Researcher: The target is the ethyl tert-butyl ether degradation protein EthD from Chloroflexota.

Target sequence: MAKMRILNIVGTDCPENEAKFDKWYNEVHIPLLFKYKGLKKVTRYRLMTASQGQGAKFLAIYEYDDKAAMDAFPNSPEFKAAIDEMNGTWKDNMFQIIWAANYQPIKTWER

Starting minibinder: MEKEFKKLEELFYKGLDQKMAEFGIKFDRKLRKEMKKVDPNDKKKREKYWLRREHLMNVLLILIFGEGMPEDEKHKELKEELEKFEELLK

Co-folded model of the target and the binder:
């Protein structure tokens, strides 16, 4: 049976320093977070269009095999190290979290 | 800023985590707008804004990622960040 994952989704913006934010996220932030073995997959997306409401310029989708893996992440040394690095790097011109949400799977259809 | 902090603190003591996260995101936007108005040469005031925002971000990260944390541990960590933020309002 294919395992359907728990999603943690974070929408972000950094209009004053978008290039630094995008590069940092890809090259520093995700690699530090990904040292936590409970984090199975991360995919980043850039906003193409938003029809209504506020769209975040970037979306990061974090995937965990189960709720236990997601719940253990904030207490992990990997999470704490990544947050410490983030707070040091982004003292000035901190990026914004626009929205965040967690989703559990219902069903998958594939072609 | 002190008004927004008191609202955030009220939501914390009521245990209203989702409302606290929603308000915290709005508060962070306001804080960022206020930070843009600070004289770039006033390093002391800019540093206070950086530190305030760091603690607010830590609160948001606990609320966003900490849904399954033990309740007493989550409460303690949130309280610590709020207390650190409050010290910076002096």
């Amino acid at each position: 049976m294919a395992k359907m994952r728990i999603l943690n989704i974070v929408g972000t913006d950094c209009p004053e320093n978008e290039a630094k934010f995008d590069k940092w996220y890809n090259e520093v932030h995700i690699p530090l977070l990904f040292k936590y073995k409970g984090l199975k997959k991360v995919t980043r997306y850039r906003l193409m269009t938003a029809s209504q409401g506020q769209g975040a310029k970037f979306l990061a989708i974090y995937e965990y095999d189960d709720k236990a893996a997601m719940d253990a992440f904030p207490n992990s040394p990997e999470f704490k190290a990544a947050i410490d690095e983030m707070n040091g790097t982004w003292k000035d011109n901190m990026f914004q979290i626009i929205w965040a949400a967690n989703y559990q799977p219902i069903k998958t259809w594939e072609r | 800023m002190e008004k927004e902090f008191k609202k955030l603190e009220e939501l914390f003591y009521k245990g209203l985590d989702q409302k606290m996260a929603e308000f915290g995101i709005k508060f962070d936007r306001k804080l960022r707008k206020e930070m843009k108005k600070v004289d770039p040469n006033d390093k002391k005031k800019r540093e206070k804004y950086w530190l305030r925002r760091e603690h607010l971000m830590n609160v948001l990260l606990i609320l966003i990622f900490g849904e399954g944390m033990p309740e007493d541990e989550k409460h303690k960590e949130l309280k610590e960040e709020l207390e650190k933020f409050e010290e910076l309002l002096k």

Modeller: All structures and outcomes here are computed, and none is measured by experiment.

Researcher: The first trial makes the swaps R53->K and I64->D in the binder's third helix. What happens?

Modeller: The result is a poorer predicted binder than the start. Originally, R53 hydrogen-bonds to the backbone of target F95, and I64 rests against target I97 and A100. The variant cannot be placed reliably, so its contacts are unknown, though a carboxylate would probably sit badly on that nonpolar patch.

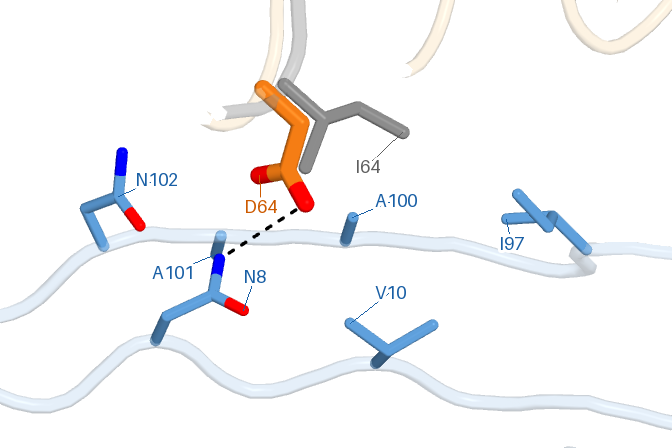
Binder swap I64->D, with the old side chain gray, the new one orange and target residues, including I97 and A100, blue. Only one of the repeated predictions is pictured each time, with dashes for its possible hydrogen bonds; a bond that most other predictions lack is treated as absent in the text.

Researcher: What about R32->N in helix 2, with R53->I and M57->Y in helix 3?

Modeller: The calculation strongly disfavors them. R32 normally lies against target P15 and Q96, forms a salt bridge with E16 and bonds to the M94 backbone, while binder M57 touches target I97. Asparagine may lack the reach, and isoleucine's side chain cannot hydrogen-bond, but no dependable complex emerges to confirm either idea.

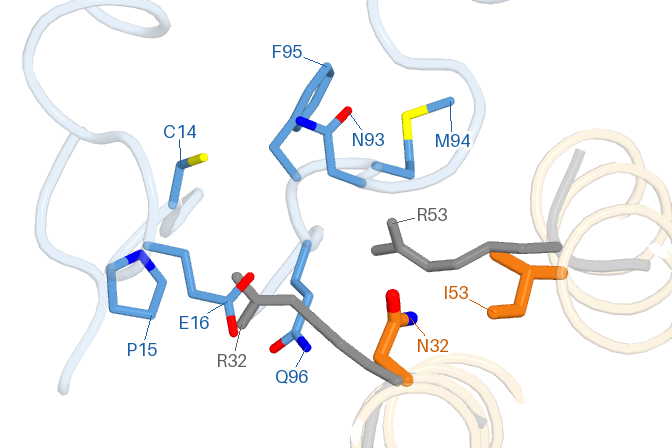
R32->N and R53->I near target P15, E16, M94 and F95.

Researcher: Still from the start, how do D28->G, I64->T, E67->I and E77->D fare?

Modeller: They give a poorer predicted binder. T64 keeps target A100 and makes a backbone hydrogen bond to N102, but loses I97. In the binder's loop, I67 merely touches target N102, where glutamate hydrogen-bonds. The other swaps remove marginal contacts. Reduced nonpolar coverage of the target's strand may contribute.

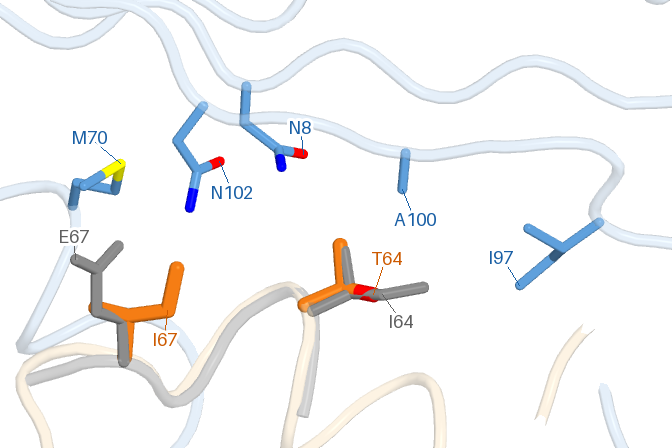
I64->T and E67->I beside target I97, A100 and N102.

Researcher: And D28->G and I64->T combined with R53->V and M57->L?

Modeller: That is a much poorer predicted binder, with no trustworthy docked arrangement. Valine cannot reproduce arginine's bond to target F95, and two side chains that cover target I97 change together. Their separate effects are unresolved.

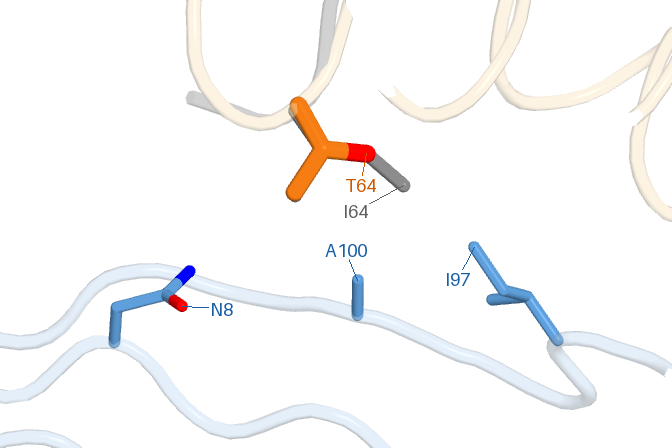
I64->T with target N8, I97 and A100.

Researcher: What do W50->D and E54->R do in helix 3?

Modeller: They make a much better predicted binder, and both carry forward. W50 lies against target K91 and D92 and hydrogen-bonds to both. The smaller D50 still touches D92 but bonds to the target's N93 backbone. R54 retains glutamate's contact with target N87 and also reaches K91. Elsewhere, binder L61 shifts from target I83 to M86, and binder R32 loses its bond to target M94.

The pair may fit this target loop better, but each new residue sits near a like charge, so the contacts do not fully explain the gain.

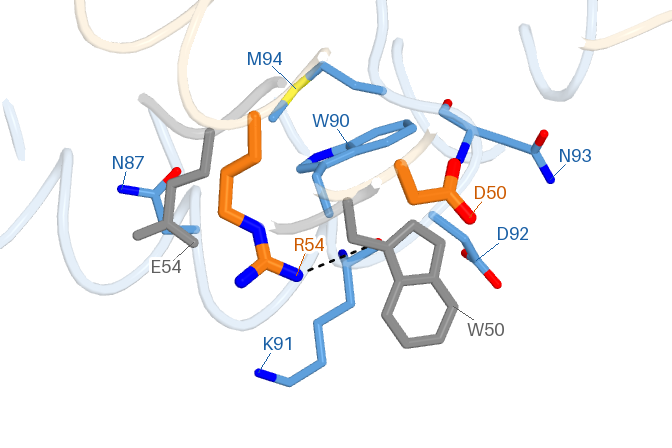
W50->D and E54->R beside target N87, K91, D92 and N93.

Researcher: On that design, how about M57->I and F65->R, also in helix 3?

Modeller: The pair is heavily disfavored by the calculation. I57 keeps methionine's partners, target M94, F95 and I97. F65 nestles against target N8, V10 and F79, whereas R65 keeps only F79 and adds a hydrogen bond to target Y62. Putting a charge in this largely nonpolar site probably costs more than the bond returns.

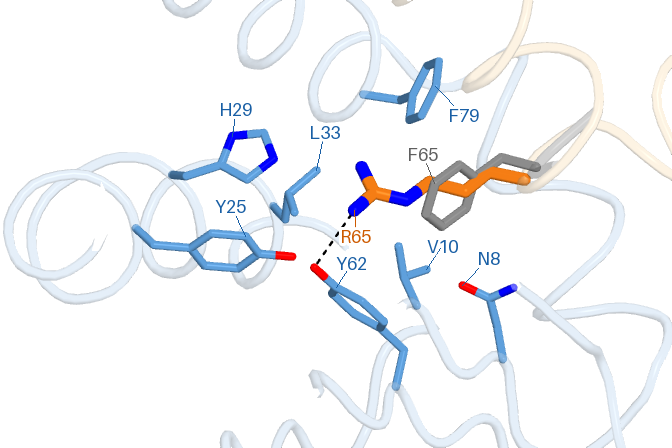
F65->R among target N8, V10, Y62 and F79.

Researcher: What comes of R29->K, N58->F and F65->E?

Modeller: A poorer predicted binder than the best design so far. K29 loses faint contacts with target Q96 and I98. F58 exchanges a hydrogen bond to target N87 for contact with I83. E65 bonds to target N8 and touches F79 but loses V10, again suggesting that a polar bond cannot replace the ring.

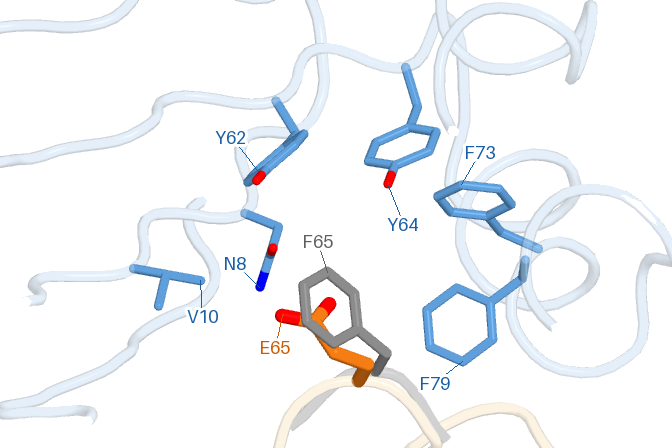
F65->E among target N8, V10 and F79.

Researcher: And I25->M and M35->R in helix 2, with R52->M in helix 3?

Modeller: The calculation favors this set, so all three stay. M25 lies on target I97 and W99, though it loses isoleucine's contact with I98. R35 hydrogen-bonds to target N93, where methionine has no stable partner, and binder L61 regains target I83. Position 52 makes no lasting contact either way. The added bond could help, but no swap is tested alone.

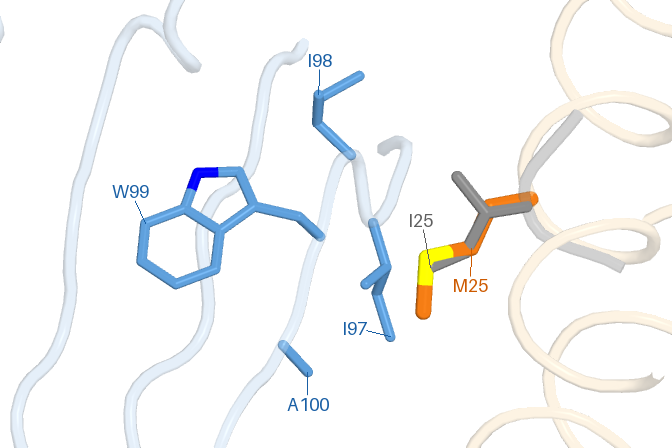
I25->M against target I97, I98 and W99.

Researcher: How does that design take D28->N, R35->M, R53->W and F65->K?

Modeller: It becomes a far poorer predicted binder. M35 touches target D92 but gives up the N93 bond. R53, now bonded to the target's M94 backbone, becomes a tryptophan leaning on target W90 and F95. K65 bonds to target N8 and brings charge beside F79, while binder N28 stays peripheral. Both the lost loop bonds and the lost phenyl ring are plausible costs.

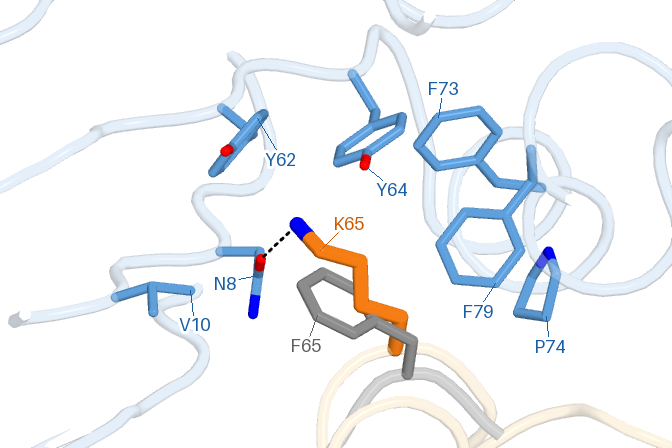
F65->K near target N8, V10 and F79.

Researcher: What about just R29->K and R53->H?

Modeller: These are strongly disfavored by the calculation. Position 29 only grazes the target before and after. H53 still touches target M94 but loses the backbone bond, and binder D50 loses its bond to target N93. Although binder R32 picks up a bond to M94, the result suggests that arginine's reach at 53 matters.

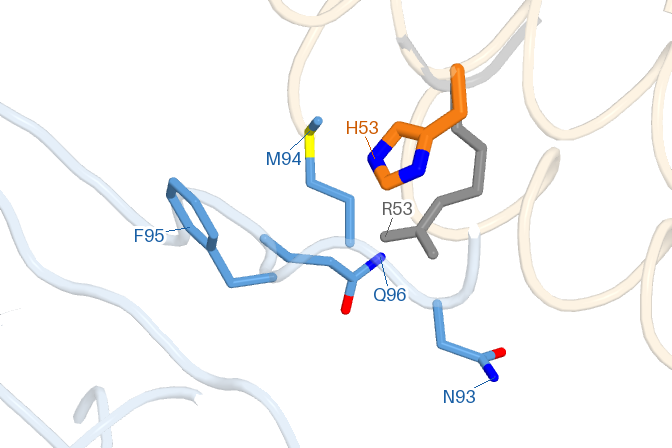
R53->H beside target N93, M94 and F95.

Researcher: And R32->K and R53->W, with the loop swaps G68->Y and P70->T?

Modeller: This is a much poorer predicted binder. The original loop residues only skim target D71 and N75, whereas the two arginines engage target E16 and M94. Replacing the arginines is the likelier cause, but the variant's placement is too uncertain to tell.

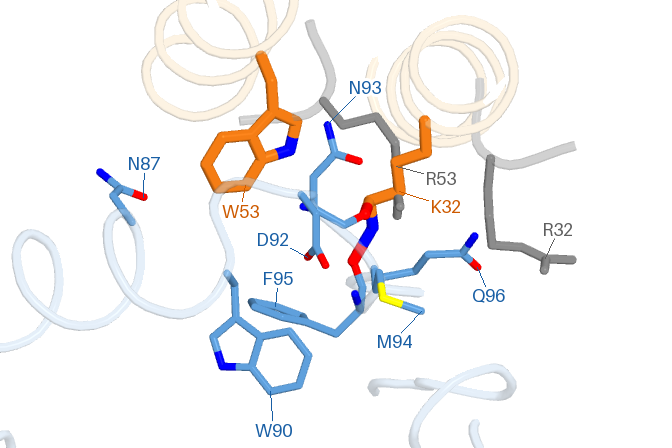
R32->K and R53->W with target M94, F95 and Q96.

Researcher: Suppose the swaps are D28->S, R32->L, R54->L and M57->Q?

Modeller: The calculation disfavors them by a wide margin. S28 gains a hydrogen bond to target Q96, but L32 keeps only Q96, losing target P15 and E16. L54 touches target N87 instead of K91. Q57 holds target M94 and I97 while losing M86 and F95, perhaps because an amide suits that greasy surface less than methionine does.

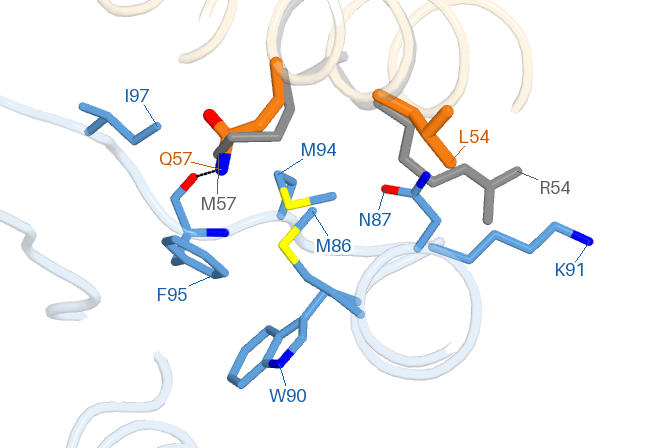
M57->Q and R54->L near target M86, N87, K91, F95 and I97.

Researcher: How do K36->E, R53->Q and R54->W compare?

Modeller: They yield a far poorer predicted binder. In helix 2, E36 puts negative charge near target E16, and binder R32 loses its salt bridge there. Q53 only brushes target N93 and M94. W54 spreads over target N87, K91 and M94 and bonds to the N87 backbone, apparently without making up for the losses.

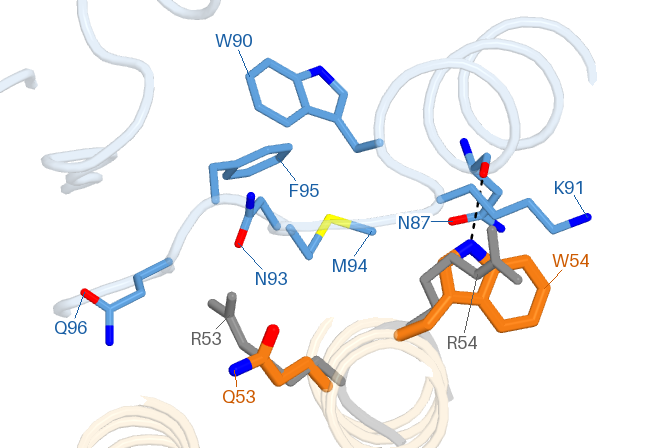
R54->W and R53->Q beside target N87, K91, N93 and M94.

Researcher: What happens with R35->K, D50->W and, in helix 4, E73->D?

Modeller: The calculation strongly disfavors the combination. K35 trades the bond to target N93 for a salt bridge with D92. The restored W50 touches target K91 but lacks aspartate's N93 backbone bond, and D73 loses a slight contact with target N75. Binder N58 also loses its bond to target N87. These hydrogen bonds may matter more than matching the charge of D92.

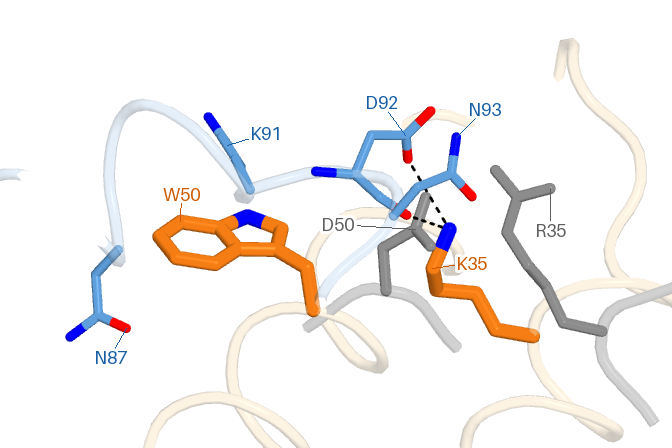
D50->W and R35->K around target K91, D92 and N93.

Researcher: And L16->E, R32->Y, V59->I and E67->S?

Modeller: Together they make a better predicted binder, and all four are kept. Y32 rests on target P15 and E16, replacing the salt bridge with a hydrogen bond, so positive charge seems dispensable here. S67 turns glancing contacts into a hydrogen bond with target D71, and removing glutamate may ease repulsion. Binder R35 now touches target N93 without bonding, and binder R54 leaves target K91. Binder positions 16 and 59 have no persistent target contact before or after.

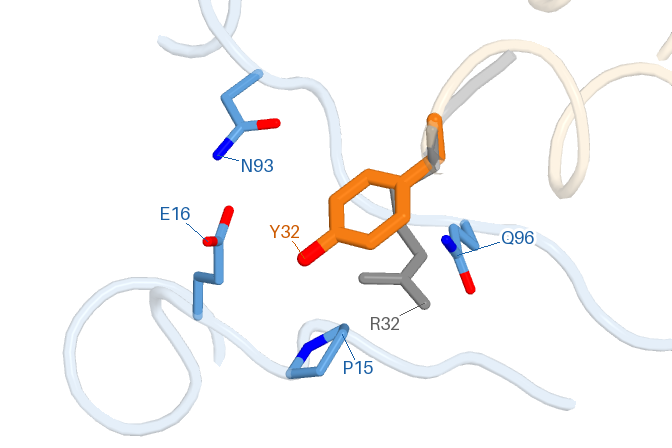
R32->Y beside target P15, E16 and Q96.

Researcher: From there, what do K36->P and E73->R change?

Modeller: The predicted binding is about the same, and neither is adopted. P36 gives up lysine's contact with target E16, while R73 turns a faint contact with target N75 into a hydrogen bond. These effects may cancel, or both may be small.

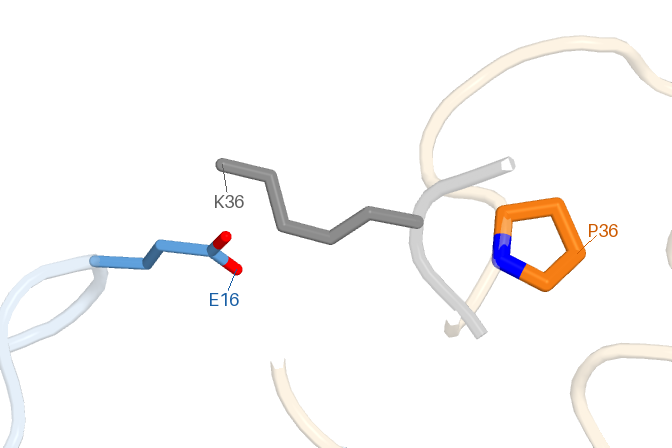
K36->P next to target E16.

Researcher: How about R29->H and M57->L?

Modeller: That pair is a poorer predicted binder than the best design so far. H29 gains a hydrogen bond to target Q96, and L57 keeps target M94, F95 and I97 while adding M86. Those contacts do not explain the decline. It may arise at target N93, which loses its contacts with binder R35 and D50.

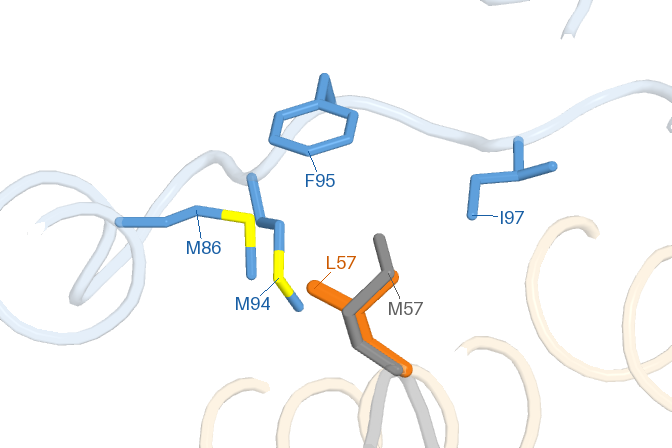
M57->L among target M86, M94, F95 and I97.

Researcher: Which design is best overall?

Modeller: The one carrying L16->E, I25->M, R32->Y, M35->R, W50->D, R52->M, E54->R, V59->I and E67->S. It is a much better predicted binder than the start, with a confidently modelled interface.

Its sequence: MEKEFKKLEELFYKGEDQKMAEFGMKFDRKLYKERKKVDPNDKKKREKYDLMRRHLMNILLILIFGSGMPEDEKHKELKEELEKFEELLK

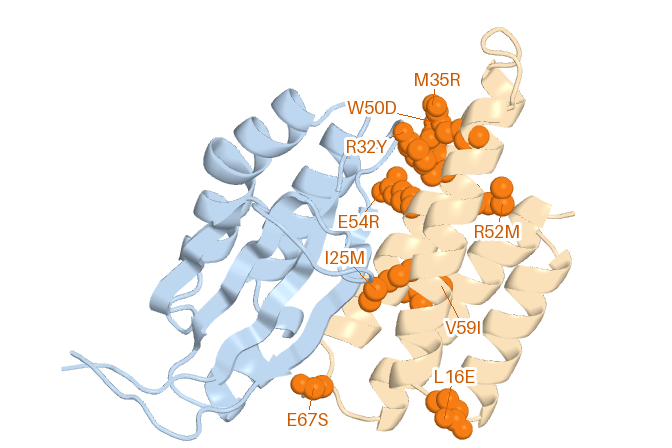
The whole final complex, with the target pale blue, the binder pale orange and side chains that differ from the start as orange spheres.

Researcher: What does this target want from a binder?

Modeller: The predictions favor a nonpolar center: binder M25 on target I97, I98 and W99, M57 on target M94, F95 and I97, L61 on target I83, I64 on target I97 and A100, and the F65 ring against target N8, P74 and F79.

Around it they favor hydrogen-bonding side chains: a long R53 reaching the target's M94 and F95 backbone, a short D50 at the target's N93 backbone with binder R35 alongside, an aromatic Y32 at target P15 and E16, and a small S67 at target D71.

Because the swaps come in groups, individual preferences remain inferences. Still, every trial replacing R53 or M57 is disfavored, as is every one putting a polar residue at 64 or a charge at 65. The predictions favor avoiding those swaps, even where they offer a new hydrogen bond.